Substitutions in a nanobody designed against a Photobacterium Rap1a domain protein

The target was a Rap1a immunity protein domain-containing protein from Photobacterium.

Target sequence, possibly one domain of the protein: MKNWILAIALFFTCHTHAQEVAWTGMKTDRLIVISEQGDKGFQFAMLYILGIADGLEGQRAISRVGPCRVEGTTTNHEIASKILNSVKALDKPKEPAGKVVINAYLSSYCPDSMTQ

Starting nanobody, numbered sequentially rather than by an antibody scheme: QVQLQESGGGLVQAGGSLRLSCAASGGTFIPVAMGWFRQAPGKEREFVAASNWLSGSTYYADSVRGRFTISRDNAKNTVYLEMNSLKPEDTAVYYCAATSNANVDVRKEEGYKFWGQGTQVTVSS

All structures and effects were obtained by computation, and none was measured experimentally.

1. The substitution N101V was made in CDR3 of the starting design, the initial parent, where binder Asn101 rested against target Pro111. The variant was inferior by the score and was discarded. It could not be placed reliably on the target, so the cause remained uncertain, although a branched valine may have suited the loop less well than asparagine.

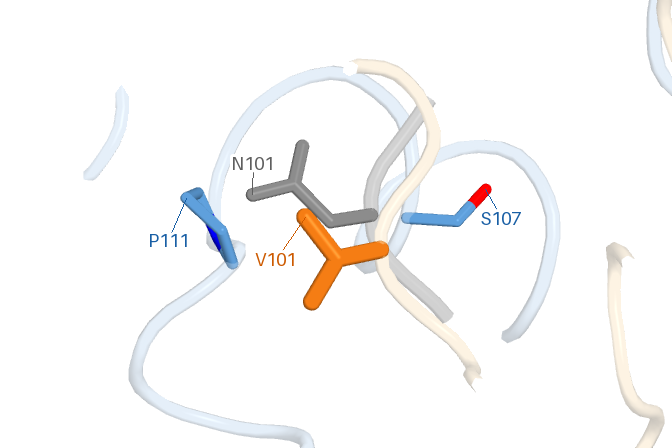
N101V is shown with target Ser107 and Pro111, with the old side chain gray, the new one orange and target residues blue, as in all close-ups. Each close-up shows one of several predicted models, with close polar atoms joined by dashes; the description keeps to bonds found in a majority of the models.

2. In L54H/N103T, the binder residues replaced were Leu54 of CDR2, which lay against target Ser86 and Leu90, and Asn103 of CDR3, which hydrogen-bonded to the backbone of target Ser108. The pair was predicted to destabilize the complex, and the parent was kept. No dependable binding arrangement emerged. A polar histidine beside Leu90, or a threonine too short to reach Ser108, could have been responsible.

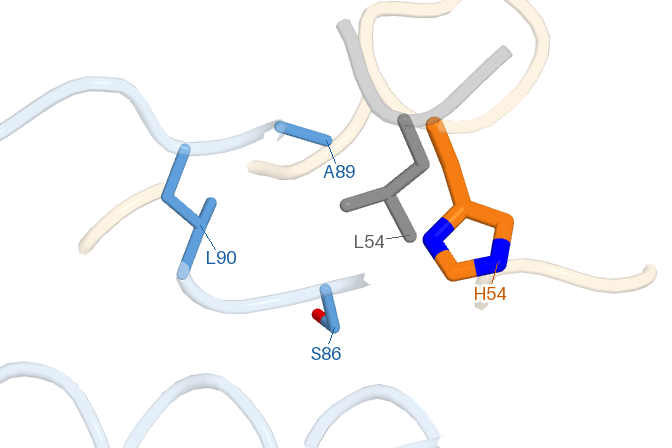
L54H is shown with target Ser86, Ala89 and Leu90.

3. F29L/I30Y altered neighboring CDR1 residues. Phe29 only grazed target Asn103 and Met114, whereas Ile30 contacted target Leu90, Lys92, Lys99, Val100 and Asn103, with a backbone hydrogen bond to the last. Superior by the score, this variant became the parent. Leu29 packed against target Asn103, Leu106 and Met114, and Tyr30 kept the isoleucine's contacts, although binder Gly27, Thr28 and Asn74 lost interactions with target Lys99, Trp23 and Asp91, respectively. Fuller packing against the target helices may have outweighed these losses, but neither substitution could be credited alone.

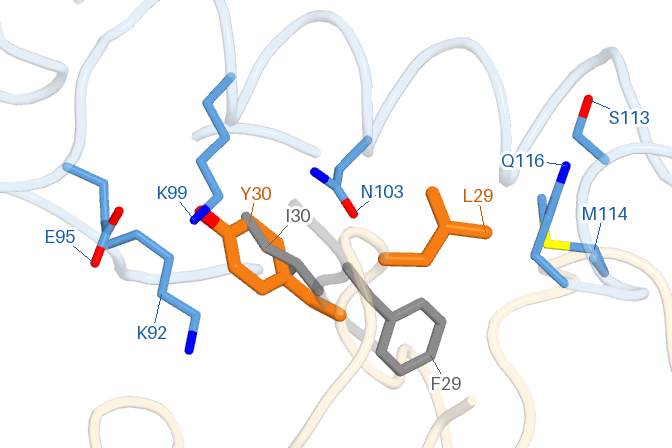
F29L/I30Y is shown with target residues including Lys92, Glu95, Lys99, Asn103 and Met114.

4. Y30R/F114Y replaced binder Tyr30, seated among target Leu90, Lys92, Lys99, Val100 and Asn103, and CDR3 Phe114, which skimmed target Met114 and Gln116. A large destabilization of the complex was predicted, and the parent stood. The variant had no reliable modelled position. Arginine would have brought positive charge between two target lysines, a plausible penalty, though the second substitution might also have contributed.

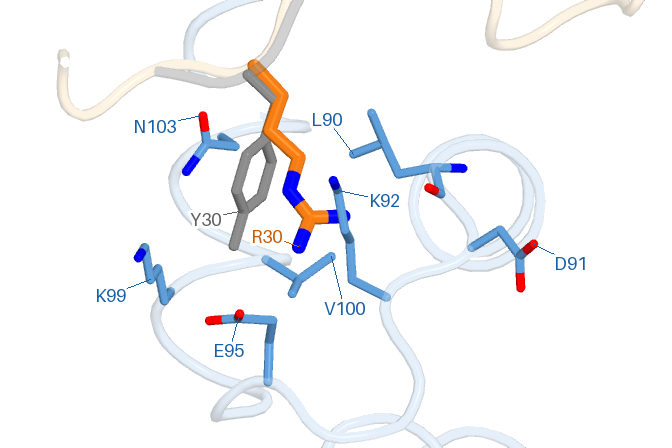
Y30R is laid onto the parent's pose, near target Leu90, Lys92, Glu95 and Lys99.

5. The CDR2 substitution W53L replaced a tryptophan in marginal contact with target Ala89. It was predicted to stabilize the complex and was carried forward. Leu53 remained just as peripheral, but binder Val32 in CDR1 gained packing against target Ser107. The local contacts did not explain the gain; the smaller side chain perhaps let the neighboring loops settle differently.

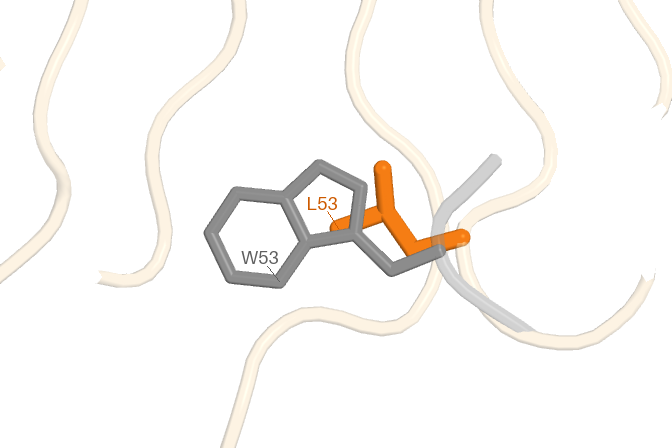
W53L is shown with no target residue close enough to be drawn.

6. Y30Q exchanged binder Tyr30, which in this parent contacted target Leu90, Lys92, Val100 and Asn103, for glutamine. By the score the variant was far inferior, and tyrosine was retained. Gln30 kept the backbone hydrogen bond to target Asn103 but packed only against Leu90 and Lys92, while binder Ser100 gained a backbone hydrogen bond to target Ser107. The broad aromatic ring apparently covered this surface in a way that a flexible amide could not.

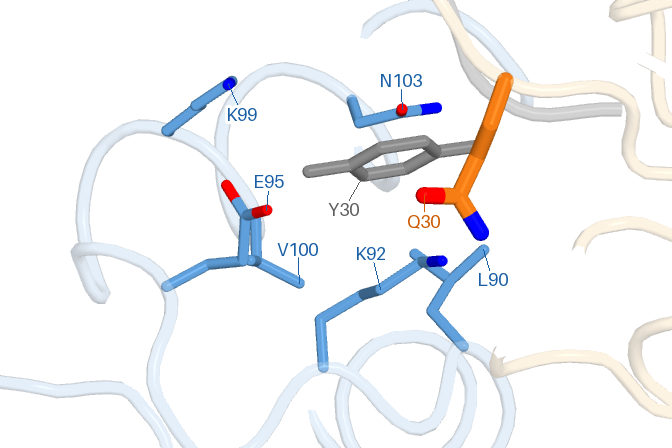
Y30Q is shown with target Leu90, Lys92, Glu95, Lys99, Val100 and Asn103.

7. L53W/N101S restored tryptophan in place of binder Leu53, at the fringe of target Ala89, and shortened binder Asn101, which lay on target Pro111. The combination was predicted to destabilize the complex strongly and was dropped. Trp53 stayed peripheral, while Ser101 left Pro111 and joined binder Ser100 against target Met114. Binder Tyr30 gained a hydrogen bond to target Glu95 but left Leu90, and binder Leu29 lost target Asn103 and Leu106. Undoing W53L probably explained part of the decline, and the CDR3 shift may have added to it.

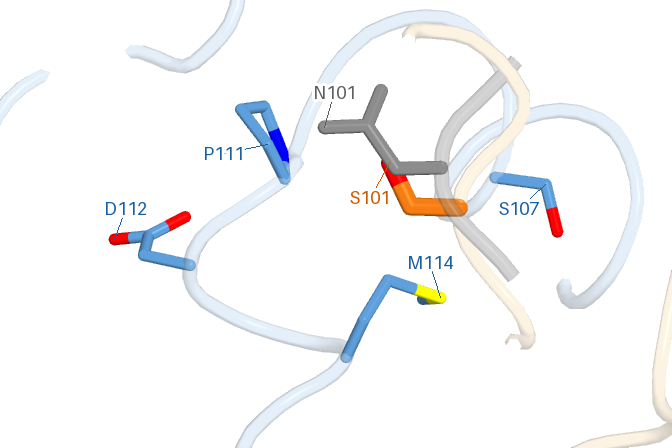
N101S is shown with target Ser107, Pro111, Asp112 and Met114.

8. L29F returned phenylalanine to the CDR1 position where Leu29 contacted target Asn103 and Leu106. The variant proved markedly inferior by the score, leaving the parent unchanged. No trustworthy model of its complex was obtained. With the rest of this parent held constant, the larger, more rigid ring was presumably harder to accommodate than leucine.

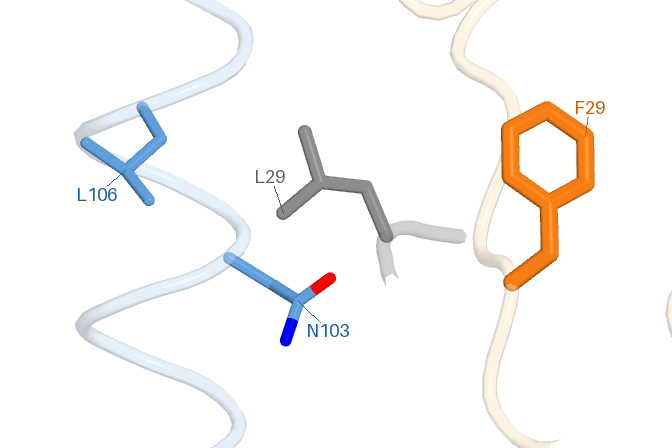
L29F is laid onto the parent's pose, beside target Asn103 and Leu106.

9. L29F/S100F combined the same replacement of binder Leu29, lying on target Asn103 and Leu106, with a change at CDR3 Ser100, which only brushed target Ser107. Together the substitutions were predicted to stabilize the complex, and the variant became the parent. Phe29 contacted target Lys99, Ile102, Asn103 and Met114, while Phe100 also met Met114 and formed a backbone hydrogen bond to Ser107. Binder Tyr30 traded packing against target Leu90 and Val100 for hydrogen bonds to Glu95 and Lys99, and the backbone of binder Thr28 also bonded to Lys99. Because L29F alone had been unfavorable, S100F made the difference, possibly by letting both rings gather around Met114 and reseating CDR1.

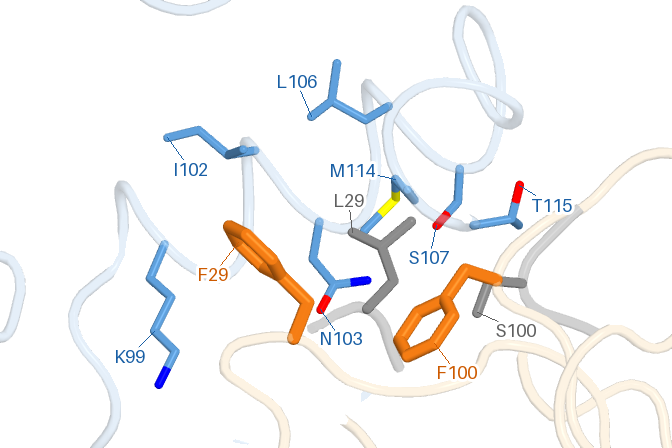
L29F/S100F is shown with target residues including Lys99, Ile102, Asn103, Ser107 and Met114.

10. L54W/F100M changed binder Leu54, in contact with target Ser86 and Leu90, and binder Phe100, which engaged target Ser107 and Met114. The result was far inferior by the score and was not adopted. Its placement was too uncertain for contacts to be assigned. Tryptophan may have crowded the helix surface, or flexible methionine may have been a poor substitute for the ring.

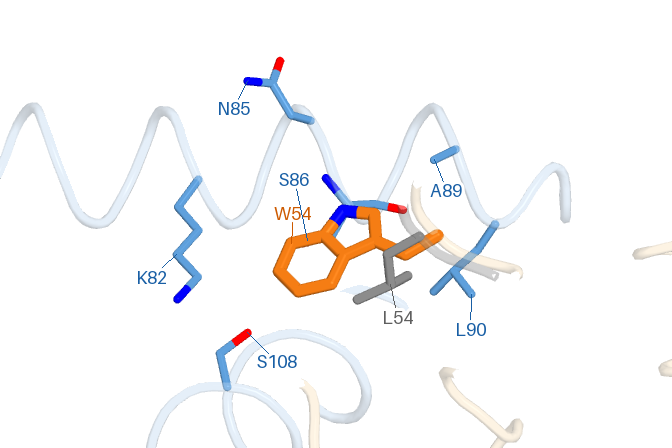
L54W is shown with target residues including Ser86, Ala89 and Leu90.

11. F100V altered only binder Phe100, which packed against target Met114 and bonded through its backbone to target Ser107. This substitution was predicted to destabilize the complex greatly, so phenylalanine stayed. Valine still reached Met114 but lacked the hydrogen bond. In CDR1, Thr28 lost its bond to target Lys99, Phe29 left Lys99 and Ile102, and Tyr30 returned to target Leu90 and Val100. These changes suggested that Phe100 supported the seating of CDR1 as well as making its own contacts.

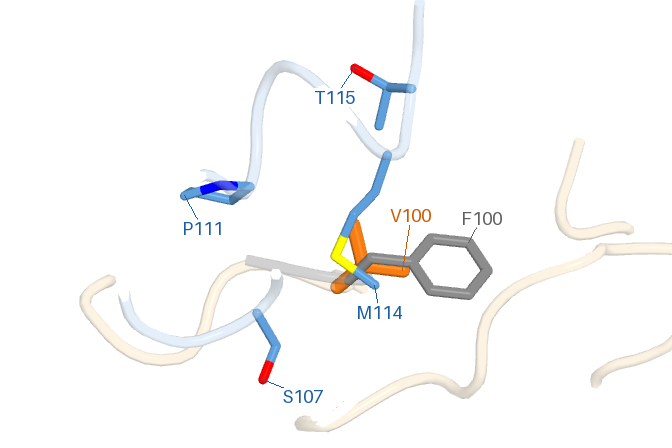
F100V is shown with target Ser107, Pro111, Met114 and Thr115.

12. In F29K/L53G, lysine replaced binder Phe29, which contacted target Lys99, Ile102, Asn103 and Met114, and glycine replaced binder Leu53, which scarcely reached target Ala89. The parent was much superior by the score and was kept. Lys29 hydrogen-bonded to the target backbone at Met114 and Gln116 but packed only against Met114, and Gly53 remained marginal. Hydrogen bonds from binder Thr28 and Tyr30 to target Lys99, and from binder Ala75 to target Lys92, disappeared. The new polar contacts probably did not repay the lost ring packing, although glycine may also have loosened CDR2.

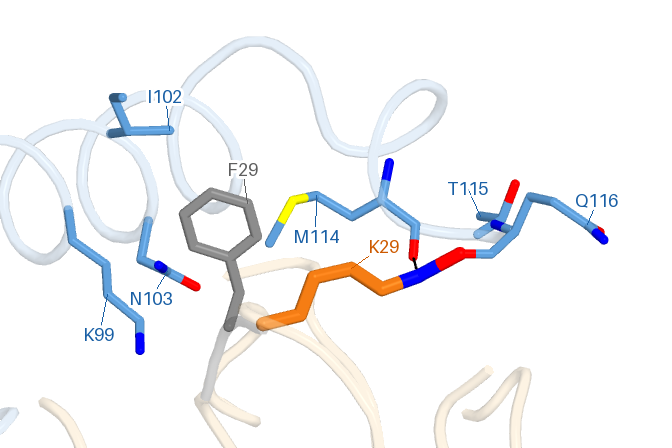
F29K is shown with target residues including Lys99, Ile102, Met114 and Gln116.

13. Y30I/N101V replaced binder Tyr30, which lay against target Lys92, Glu95, Lys99 and Asn103 and hydrogen-bonded to Glu95 and Lys99, along with binder Asn101 on target Pro111. Strong destabilization of the complex was predicted, and neither change was kept. Ile30 retained the backbone bond to target Asn103 but packed only against Leu90 and Lys92, while Val101 still touched Pro111. Binder Thr28 and Phe29 lost target Lys99, and binder Ala102 lost packing against target Ser107. Removal of tyrosine's ring and hydroxyl was a likely cause, but N101V had also been unfavorable alone.

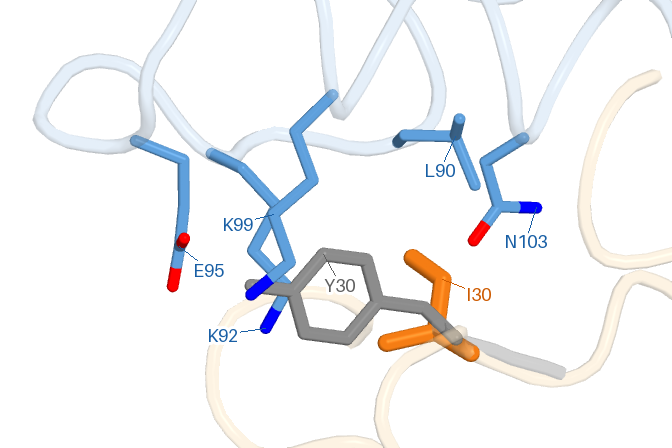
Y30I is shown with target Leu90, Lys92, Glu95, Lys99 and Asn103.

14. L54H/F114L substituted binder Leu54, resting on target Ser86 and Leu90, and binder Phe114, in slight contact with target Thr115. Being far inferior by the score, the variant was set aside. No convincing bound arrangement was found. As in the earlier L54H pairing, histidine may have matched Leu90 poorly, although it was not isolated in either case.

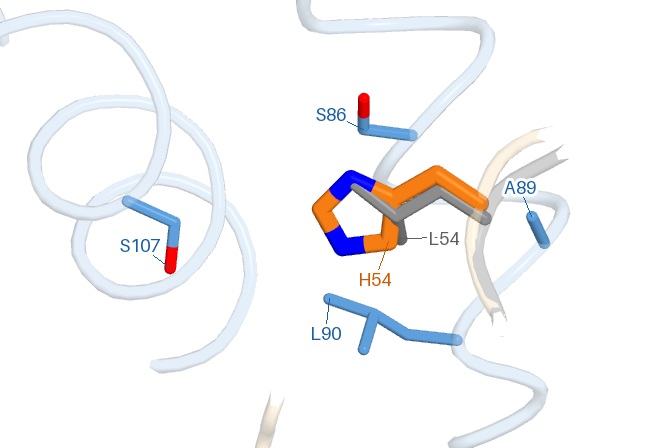
L54H is laid onto the parent's pose, with target Ser86, Ala89, Leu90 and Ser107.

15. T28S/F29Y modified binder Thr28, whose backbone bonded to target Lys99, and binder Phe29, which contacted target Lys99, Ile102, Asn103 and Met114. The predicted stability of the complex was essentially unchanged, and the parent was retained. Ser28 made only glancing contact, while Tyr29 lay against target Asn103, Leu106 and Met114. Binder Tyr30 moved from target Lys99 to Leu90 and Val100, and binder Ala75 lost its bond to target Lys92. The alternative packing appeared to balance the lost hydrogen bonds.

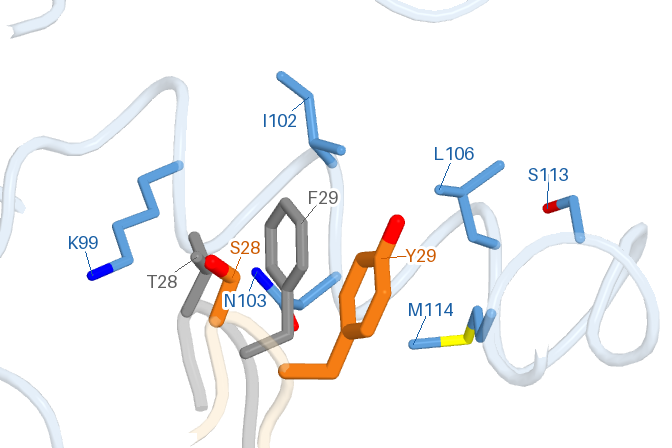
T28S/F29Y is shown with target residues including Lys99, Asn103, Leu106 and Met114.

16. F100W/N101V changed adjacent CDR3 residues: Phe100, which engaged target Ser107 and Met114, and Asn101, which touched target Pro111. The pair was predicted to destabilize the complex substantially and was rejected. Trp100 and Val101 still met Met114 and Pro111, respectively, but the backbone bond from position 100 to Ser107 was lost. So were the contacts of binder Phe29, Ala102 and Asn103 that had packed against target Lys99, packed against Ser107 and bonded to Ser108, respectively. The bulkier indole, the branched valine or both may have displaced the loop.

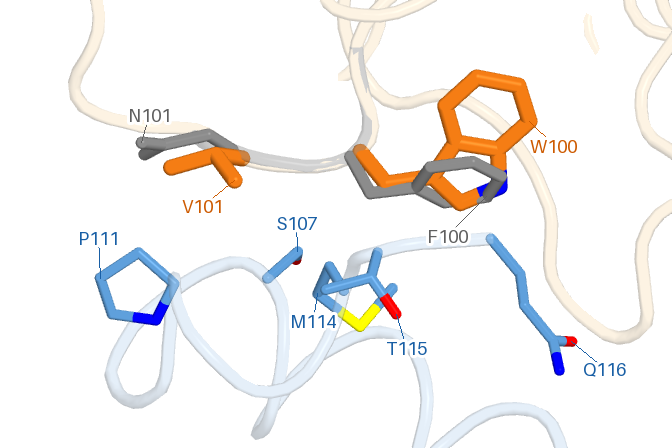
F100W/N101V is shown with target Ser107, Pro111, Met114, Thr115 and Gln116.

17. Y30I/K113R replaced binder Tyr30, the hydrogen-bonding partner of target Glu95 and Lys99, and CDR3 Lys113, which hardly touched target Thr115. This variant was inferior by the score and did not displace the parent. Ile30 kept only its packing against target Lys92 and its backbone bond to target Asn103, while Arg113 merely skirted target Asp112, Met114 and Thr115. In the binder framework, Asn74 switched its hydrogen bond from target Ala89 to Asp91, and Ala75 lost its bond to Lys92. The missing tyrosine contacts seemed the likelier cause, though the two effects were not separated.

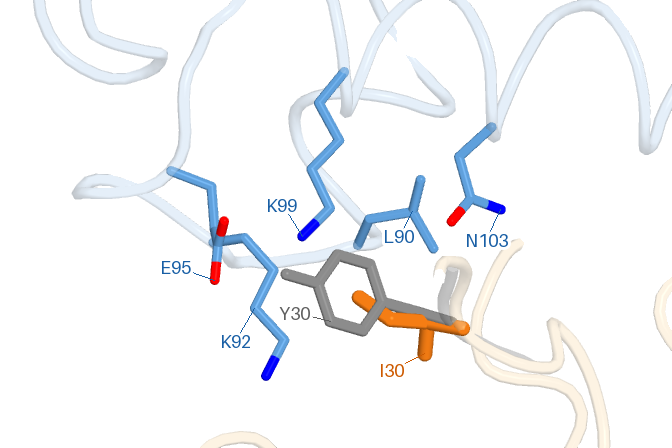
Y30I is shown among target Leu90, Lys92, Glu95, Lys99 and Asn103.

18. Y30V/A102L altered binder Tyr30, spanning target Lys92, Glu95, Lys99 and Asn103, and CDR3 Ala102, which touched target Ser107 and shared a backbone hydrogen bond with it. The complex was predicted to be greatly destabilized, and the parent remained. Leu102 preserved both interactions and reached target Ser108, and binder Leu54 gained target Ala89. Val30, however, kept only the Lys92 packing and the backbone bond to target Asn103, and binder Thr28 lost its bond to Lys99. The added packing apparently could not offset the smaller side chain at position 30, though Leu102 may have carried its own cost.

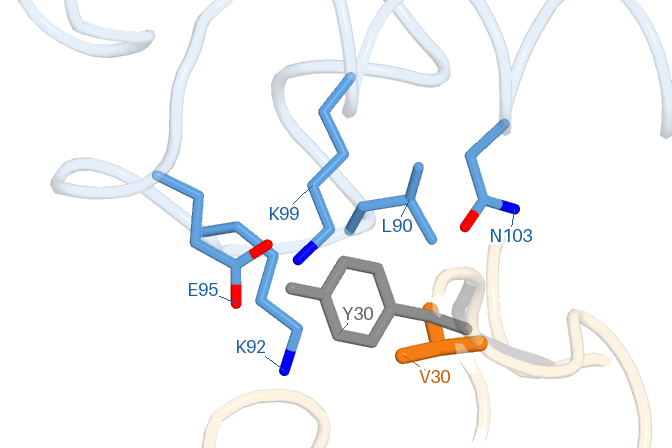
Y30V is shown with target Leu90, Lys92, Glu95, Lys99 and Asn103.

The best design overall was variant 9, which was far superior to the starting nanobody by the score and had a confidently predicted interface. Because position 29 had reverted to phenylalanine, its net substitutions were I30Y/W53L/S100F.

Final sequence: QVQLQESGGGLVQAGGSLRLSCAASGGTFYPVAMGWFRQAPGKEREFVAASNLLSGSTYYADSVRGRFTISRDNAKNTVYLEMNSLKPEDTAVYYCAATFNANVDVRKEEGYKFWGQGTQVTVSS

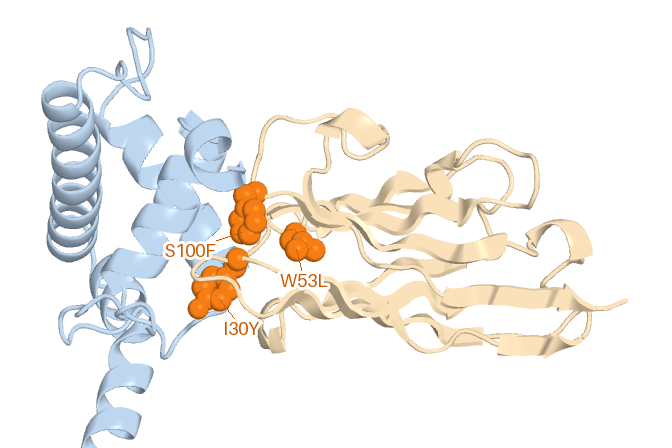
The final complex is shown with the target pale blue, the binder pale orange and the side chains that differ from the start as orange spheres.

Taken together, the predictions favored aromatic side chains at binder positions 29, 30 and 100. Tyr30 offered a ring to pack against the target's lysine chains and a hydroxyl to bond with Glu95 and Lys99. Phe29 and Phe100 shared target Met114 and were best chosen together: leucine was preferred at 29 while position 100 was serine, and tyrosine was tolerated there alongside Phe100 and Ser28. The favored design also kept hydrophobic Leu54 against target Ser86 and Leu90, and had leucine rather than tryptophan at peripheral position 53. Its compact CDR3 residues Asn101, Ala102 and Asn103 met target Pro111, Ser107 and Ser108, while framework Asn74, Ala75 and Asn77 hydrogen-bonded to target Lys92.

The predictions disfavored glutamine at binder position 30 and valine at 100 or 101. On the weaker evidence of paired substitutions, they also argued against positive charge at 29 or 30, small aliphatic residues at 30, histidine or tryptophan at 54, methionine or tryptophan at 100, and serine at 101.